Biochemist: The target is a bacterial VOC family protein: MACDRIDHIAIPVSDVAQAVSWYRQQFRCAVTYEDATWAMLEFANLRLAFVLPEQHPPHIAFRHPQAATFGPLKTHRDGTRSCYTSDIAGNVIEMLQDEPVN

The starting binder is a nanobody: QVQLVESGGGLAQAGGSLRLSCAASGRTDSIQYMAWFRQPPGKEREFVAAGNANMGKTYYADSVKGRFTISRDNAKNTVYLQMNSLKPEDTAVYYCAAIAVDDDYGHPPYFYWGQGTQVTVSS

Computed backbone of the complex, before any changes:
Amino acid sequence: MACDRIDHIAIPVSDVAQAVSWYRQQFRCAVTYEDATWAMLEFANLRLAFVLPEQHPPHIAFRHPQAATFGPLKTHRDGTRSCYTSDIAGNVIEMLQDEPVN
Amino acid sequence: QVQLVESGGGLAQAGGSLRLSCAASGRTDSIQYMAWFRQPPGKEREFVAAGNANMGKTYYADSVKGRFTISRDNAKNTVYLQMNSLKPEDTAVYYCAAIAVDDDYGHPPYFYWGQGTQVTVSS
């Protein structure tokens, strides 16, 4: 049985630069983006983002074959389609439309 | 680049009703999710209700389920919170929030907040 994929996780931090520094001291990962309000780290199996929660909602992004069932999809400039919703507990969730292979 | 303005707060009696409005302007096409939060006196801000852009999916905190309804007027970019069967514990400053997305995938969504509107429920 093949499991579904999580695309990325965005967790709340109080200081983005401090969080980036701490994680890079503990783990081998690449910083693919960083500014004062958010950052993205690339791990072998997952992307991990840090956000200031007052400016950017913490969230988990899932890949889903029928993402449109959760709401209207926004098409991003790279063609990726997703929408935001919440789970039963109120956590912010992003649903990415899984792209068909060929 | 999204601005939110709440209105409709005020004083209500227990068991009564109020309807809050949140008018959105600016880049409203970037909004994917609208929510209401509230901050009771001396407490932290808490989630109340939310819906996706077309309100096809809606979510409610347990404390307001069956009493509050979130809805949208697409023609006016306005989101409503219909509050029925009000209780004194519903007293709070109510905030409208929007989650707006960047055109580039991978960028985090943005929160935009209104100024808040006071709701006071007396016995």

How does it sit on the target?

Structural biologist: It has no reliably predicted position. Every structure and outcome here comes from computation, with nothing measured in a lab. Residues are numbered sequentially along each chain, not by an antibody scheme.

Biochemist: The first candidate is Tyr105Phe, in the binder's CDR3 loop. What does removing the hydroxyl do?

Structural biologist: It is predicted to be harmless but no help. Neither version settles into place, so there are no contacts to compare, and tyrosine stays.

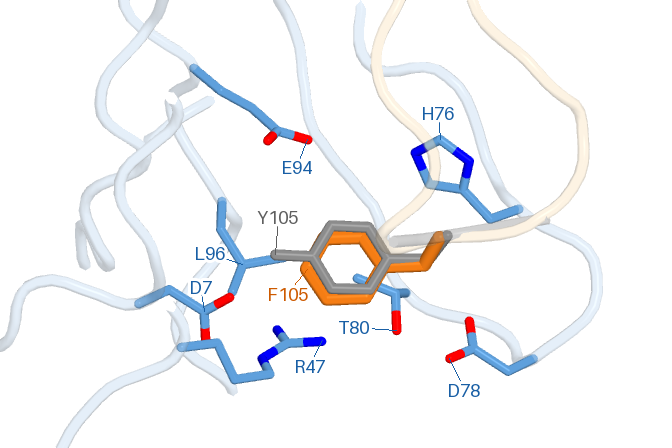
Tyr105Phe, with the old side chain gray, the new one orange and target residues, including His76, Thr80, Glu94 and Leu96, blue. Here and below, any dashes link polar atoms that lie close in one sampled model; the text counts only contacts that most of the models share.

Biochemist: What about Tyr33Ser/Asp103Glu, in CDR1 and CDR3?

Structural biologist: That ranks worse. One change removes a ring and the other lengthens an acid, but with the placement still uncertain, no contact explains the drop.

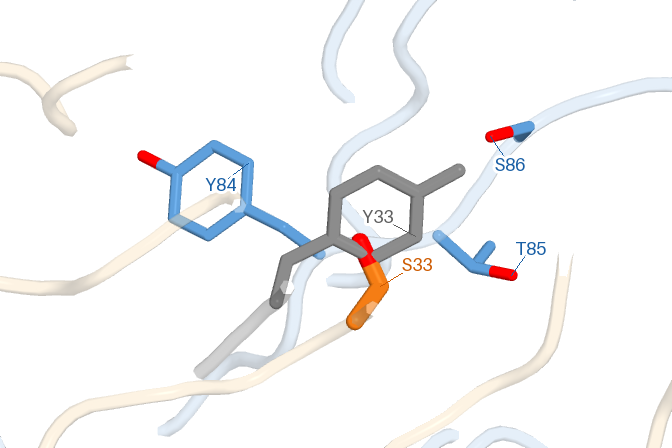
Tyr33Ser with target Tyr84, Thr85 and Ser86.

Biochemist: And Val101Asp, which puts a charge into CDR3?

Structural biologist: Predicted affinity rises, and this becomes the working design. The nanobody now takes a definite position, with Asp101 lying against target Lys74 and Tyr84 and hydrogen bonding to target His76. An acid plausibly suits the lysine and histidine, despite the like charge of target Glu94 nearby.

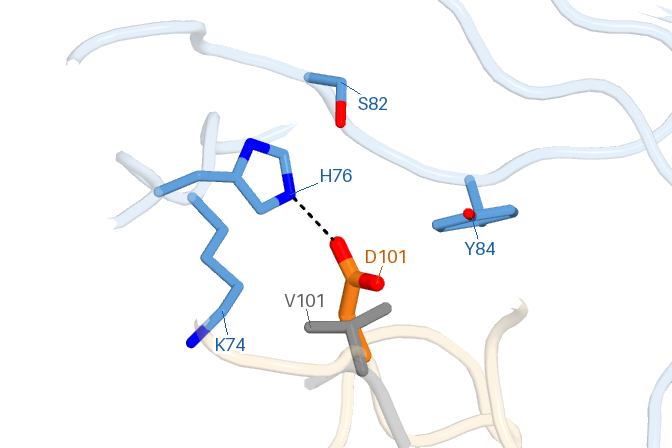
Val101Asp with target Lys74, His76, Ser82 and Tyr84.

Biochemist: How does Tyr59Asp/Tyr105Asn/Gly106Asp/Phe111Leu fare?

Structural biologist: Beforehand, Tyr59 in CDR2 rests on target Ser86. In CDR3, Tyr105 hydrogen bonds to target Asp7 and His8 and contacts His76, Thr80 and Leu96; Gly106 grazes target Trp38; and Phe111 covers target Glu54, Gln55 and Pro57. The candidate ranks worse. Asp59 and Asn105 hydrogen bond to target Ser86 and Thr80 respectively, but Leu111 keeps only a backbone bond to target Gln55, and framework Arg45 loses its salt bridge to target Glu54. Giving up three aromatic rings probably costs too much packing.

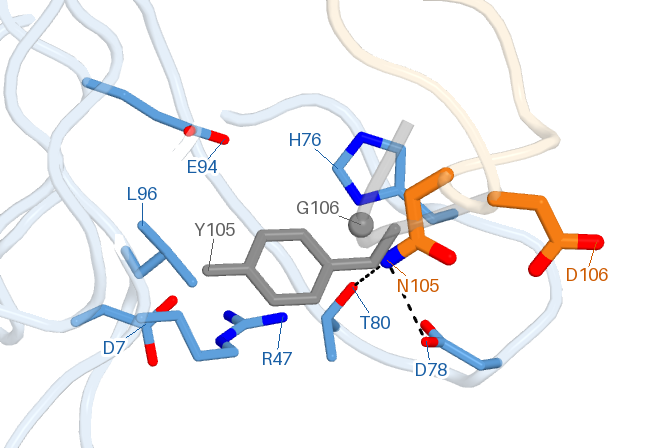
Tyr105Asn/Gly106Asp with target residues including Asp7, His76, Thr80 and Leu96.

Biochemist: What happens with Lys57Asn/Gly106Ser/Pro108Gly/Pro109Ala?

Structural biologist: Lys57 in CDR2 skims target Thr69 and Phe70, and Gly106 is similarly peripheral. Pro108 sits against target Trp38 and His56, and Pro109 against target Pro57, His59 and Tyr84. Predicted affinity is about level, so the working design stands. Asn57 bonds to the backbone of target Phe70, and Ala109 keeps proline's backbone bond to target His56. However, Gly108 makes little contact, and binder Asp103 loses its bonds to target Arg77. Gains and losses may cancel.

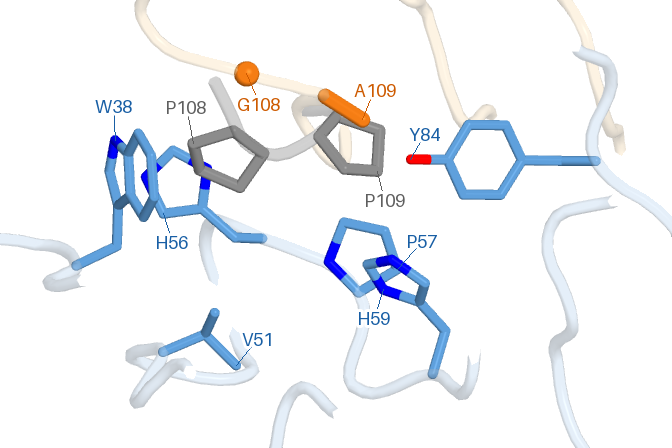
Pro108Gly/Pro109Ala with target residues including Trp38, His56, Pro57 and Tyr84.

Biochemist: And Asp104Pro/Tyr110Glu, both in CDR3?

Structural biologist: Asp104 forms a salt bridge with target Arg77, and Tyr110 leans on target His56. The pair is predicted to be harmful. Pro104 still meets that arginine through packing and a backbone bond, but Glu110 hardly reaches the target, and binder Asp103 loses its salt bridge to target Lys74. Lost charge pairing and lost ring packing could both contribute.

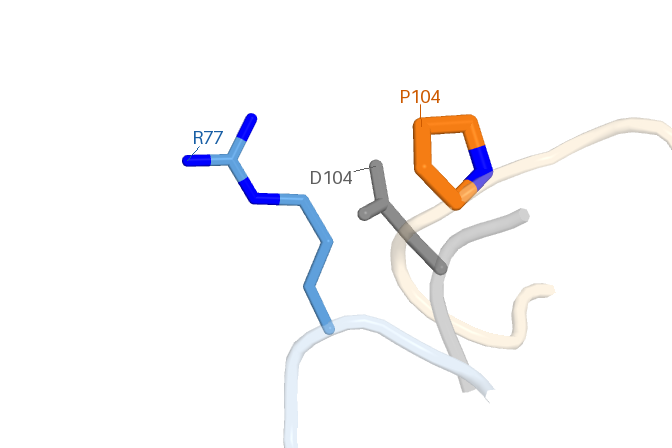
Asp104Pro with target Arg77, the old binder overlaid on the new pose.

Biochemist: Asp102Glu adds just one methylene to CDR3. Does it register?

Structural biologist: Asp102 only brushes target Lys74 and His76. Predicted affinity falls with glutamate, and the placement becomes uncertain. Such light contacts don't explain why.

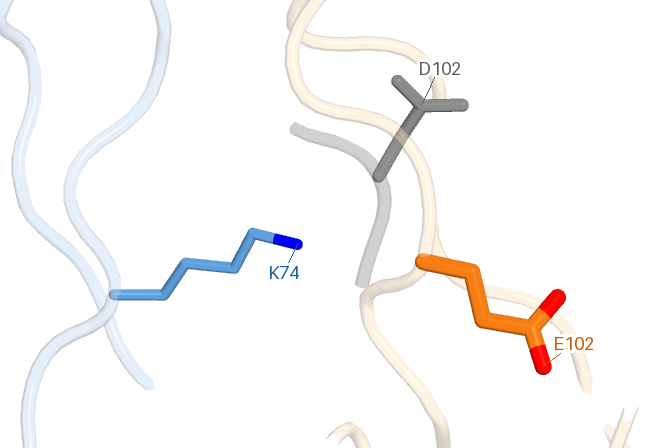
Asp102Glu with target Lys74.

Biochemist: What of Gln32Lys/Asn54Asp/Pro108Gly/Tyr110Pro?

Structural biologist: Gln32 in CDR1 contacts target Tyr84, Asn54 in CDR2 contacts target Pro72, and Pro108 and Tyr110 both meet target His56. This ranks far worse, with no dependable pose. Removing one proline and adding another might reshape CDR3, but the four effects can't be separated.

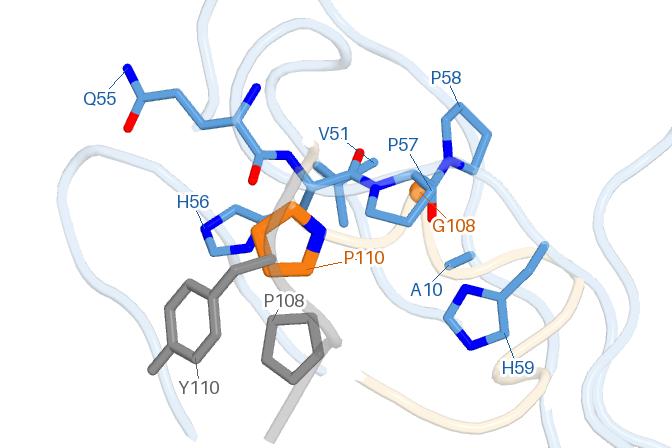
Pro108Gly/Tyr110Pro overlaid on the earlier design's pose, with target residues including Gln55, His56 and Pro57.

Biochemist: And Asn52Gln alone?

Structural biologist: Asn52 in CDR2 hydrogen bonds to the backbone of target Phe70. With glutamine, predicted affinity is lower and the nanobody's position is unclear. That bond may need the shorter amide's reach.

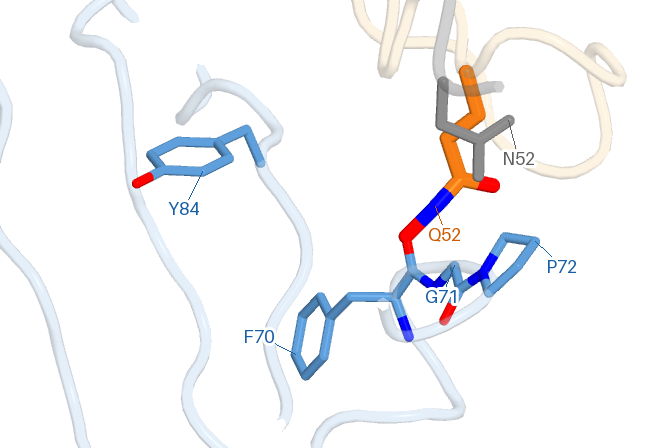
Asn52Gln with target Phe70, Gly71, Pro72 and Tyr84.

Biochemist: How about Pro109Arg, where proline lies among target Pro57, His59 and Tyr84?

Structural biologist: Predicted affinity falls sharply, and no trustworthy pose remains. Alanine is tolerated there alongside other changes, so the site probably accepts a compact side chain but not a long, charged one.

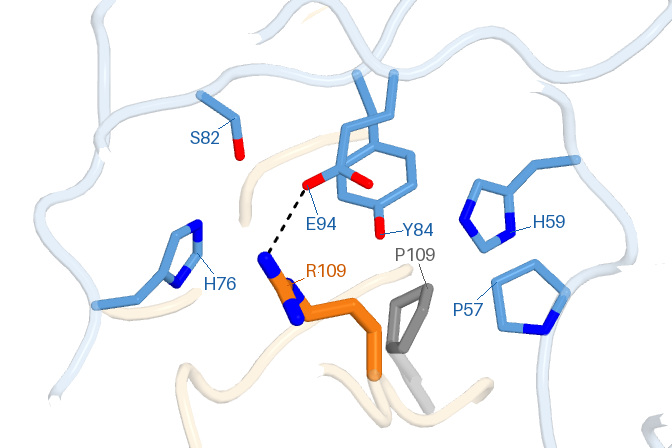
Pro109Arg with target residues including Pro57, His59, Tyr84 and Glu94.

Biochemist: What does Gln32Glu/Asn52Gln/Asp101Trp/Tyr105Asn do?

Structural biologist: Between them, the old residues contact target Tyr84 and hydrogen bond to target Phe70, His76, Asp7 and His8. The candidate ranks worse and can't be placed reliably. Asn52Gln is unfavorable alone, so this says little about the other three.

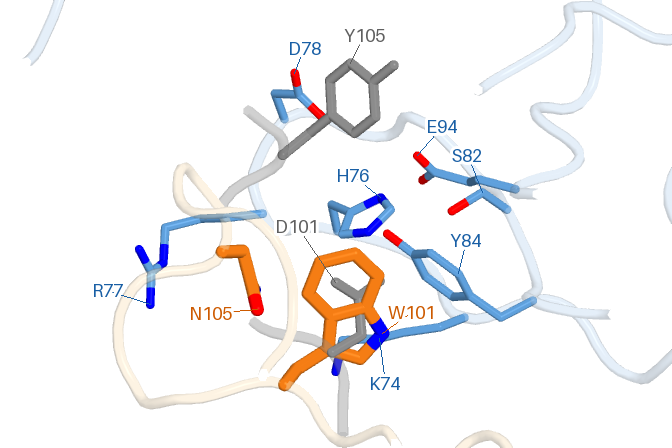
Asp101Trp/Tyr105Asn overlaid on the earlier design's pose, with target residues including Lys74, His76, Tyr84 and Glu94.

Biochemist: And Phe111Trp, where the ring covers target Glu54, Gln55 and Pro57?

Structural biologist: It is predicted to be helpful and joins the working design. Trp111 keeps those contacts and the backbone bond to target Gln55, and also reaches target His56. The broader ring likely covers this target loop more fully.

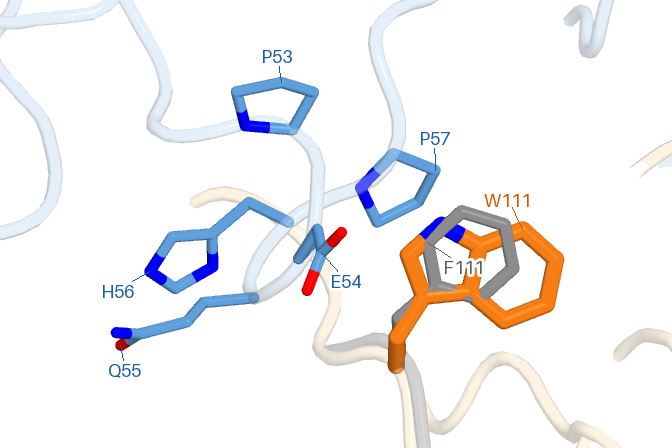
Phe111Trp with target Pro53, Glu54, Gln55, His56 and Pro57.

Biochemist: What about Asp101Val/Pro108Arg?

Structural biologist: Asp101 has its hydrogen bond to target His76, and Pro108 rests on target Trp38 and His56. The ranking hardly moves, so neither change is kept. Val101 lies against target His76 and Tyr84, while Arg108 forms a salt bridge with target Asp35 and a hydrogen bond with the target's own Tyr33. These may offset the bonds lost to target His76, Arg77 and Asp7. In this setting, Asp101 is replaceable.

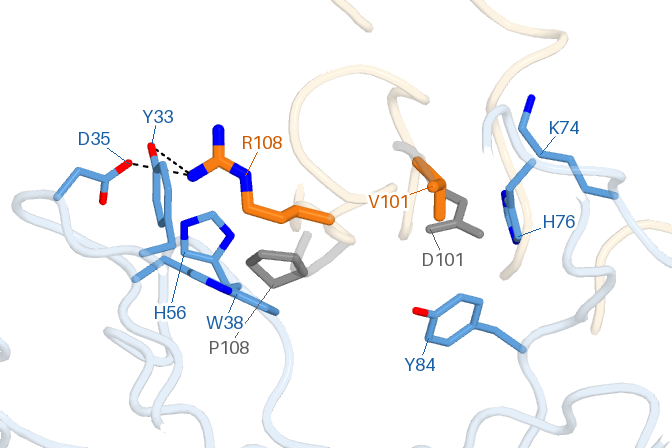
Asp101Val/Pro108Arg with target residues including Tyr33, Asp35, Trp38, His76 and Tyr84.

Biochemist: How does Lys57Asn/His107Leu compare?

Structural biologist: Lys57 only grazes target Thr69, Phe70 and Thr85, and His107 in CDR3 rests on target Trp38. Predicted affinity is much higher, and both changes carry forward. Asn57 hydrogen bonds to target Thr85 and the backbone of Ser86, whereas Leu107 scarcely meets the tryptophan. Binder Tyr105 also switches its hydrogen bonding from target Asp7 and His8 to Glu94. A short amide seems well suited to that target strand, though this pair alone can't assign credit.

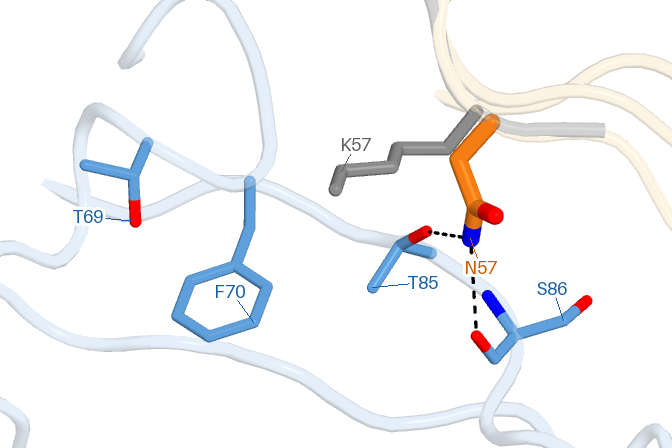
Lys57Asn with target Thr69, Phe70, Thr85 and Ser86.

Biochemist: And Tyr33His/Tyr59Ile/Tyr105Val/Pro109Val?

Structural biologist: Binder Tyr33 covers target Tyr84, Thr85 and Val92 and bonds to Ser86. Tyr59 now lies along target Ile88, Ala89 and Gly90, Tyr105 along target His76, Glu94 and Leu96, and Pro109 against target Pro57, His59 and Tyr84. The candidate ranks far worse. His33 loses target Val92, Ile59 keeps only target Ile88, Val105 makes little contact, and Val109 loses target His59. Both of Asn57's hydrogen bonds go too. Smaller side chains probably can't span what the tyrosines cover.

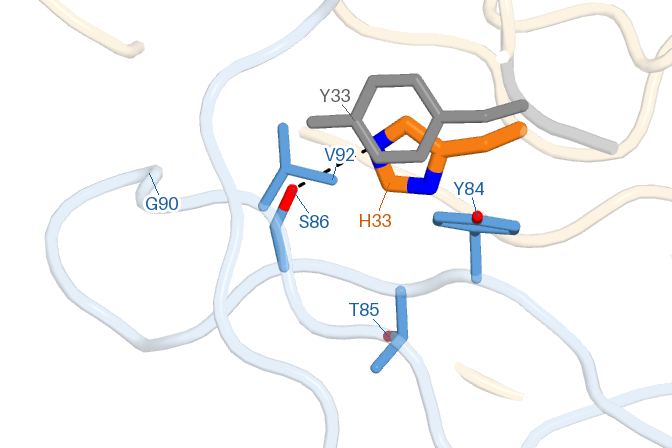
Tyr33His with target Tyr84, Thr85, Ser86, Gly90 and Val92.

Biochemist: Leu107His restores histidine where leucine skims target Trp38. What follows?

Structural biologist: Predicted affinity is essentially unchanged, so the working design keeps leucine. Histidine also just skims the tryptophan here. That points to Lys57Asn as the source of the earlier gain, although its benefit may depend on context, since it also appears in a candidate that ranks level.

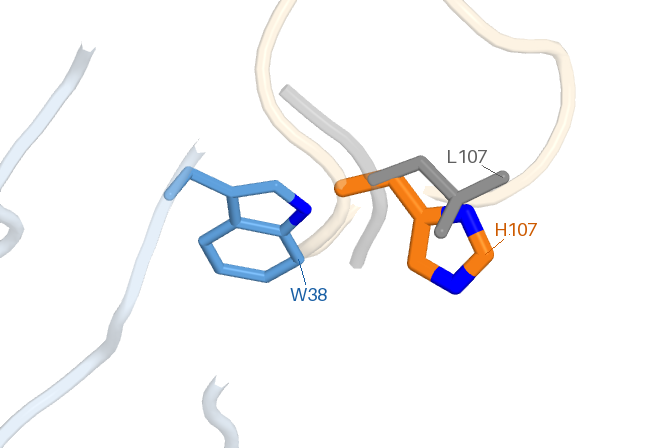
Leu107His with target Trp38.

Biochemist: What about Ala53Val/Asn54Asp/Gly106Ser/Leu107His?

Structural biologist: In CDR2, Ala53 just reaches target Pro72 and Asn54 rests on it, while Gly106 and Leu107 brush target Trp38. This ranks better and becomes the working design. Val53 and Asp54 both sit against the proline, His107 lies on the tryptophan, and Ser106 stays peripheral. Binder Arg27 also no longer sits close to the like-charged target Lys74. Fuller packing and less repulsion may explain the gain, but no single change can claim it.

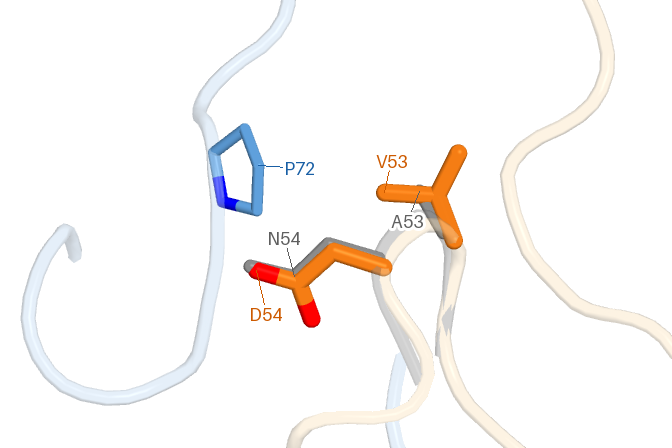
Ala53Val/Asn54Asp with target Pro72.

Biochemist: Which design is best overall?

Structural biologist: That one, carrying Ala53Val/Asn54Asp/Lys57Asn/Val101Asp/Gly106Ser/Phe111Trp. It ranks far better than the start and has a confidently predicted interface. Its sequence is: QVQLVESGGGLAQAGGSLRLSCAASGRTDSIQYMAWFRQPPGKEREFVAAGNVDMGNTYYADSVKGRFTISRDNAKNTVYLQMNSLKPEDTAVYYCAAIADDDDYSHPPYWYWGQGTQVTVSS

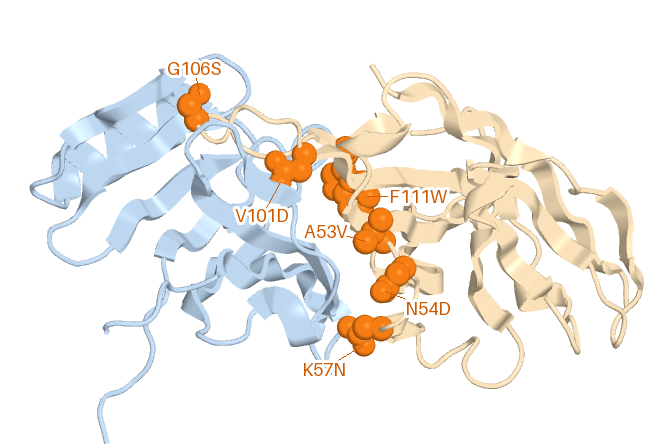
The final complex, with the target pale blue, the binder pale orange and side chains that differ from the start as orange spheres.

Biochemist: So what does this target want from a binder?

Structural biologist: The predictions favor broad aromatic side chains: Tyr33 on the target strand around Tyr84, Tyr59 on the target loop around Ala89, Tyr105 beside target His76 and Glu94, and Trp111 across target Glu54 to Pro57. They favor short polar residues for hydrogen bonds, namely Asn52 to target Phe70, Asn57 to target Thr85 and Ser86, and Asp101 to target His76, with Asp103 pairing with target Lys74. Compact side chains fill in, with Val53 on target Pro72 and Pro109 against target Pro57 and Tyr84, while binder positions 106 to 108 are more forgiving. The predictions disfavor lengthening binder Asn52 or Asp102, putting arginine at 109, and trading several interface rings for smaller side chains.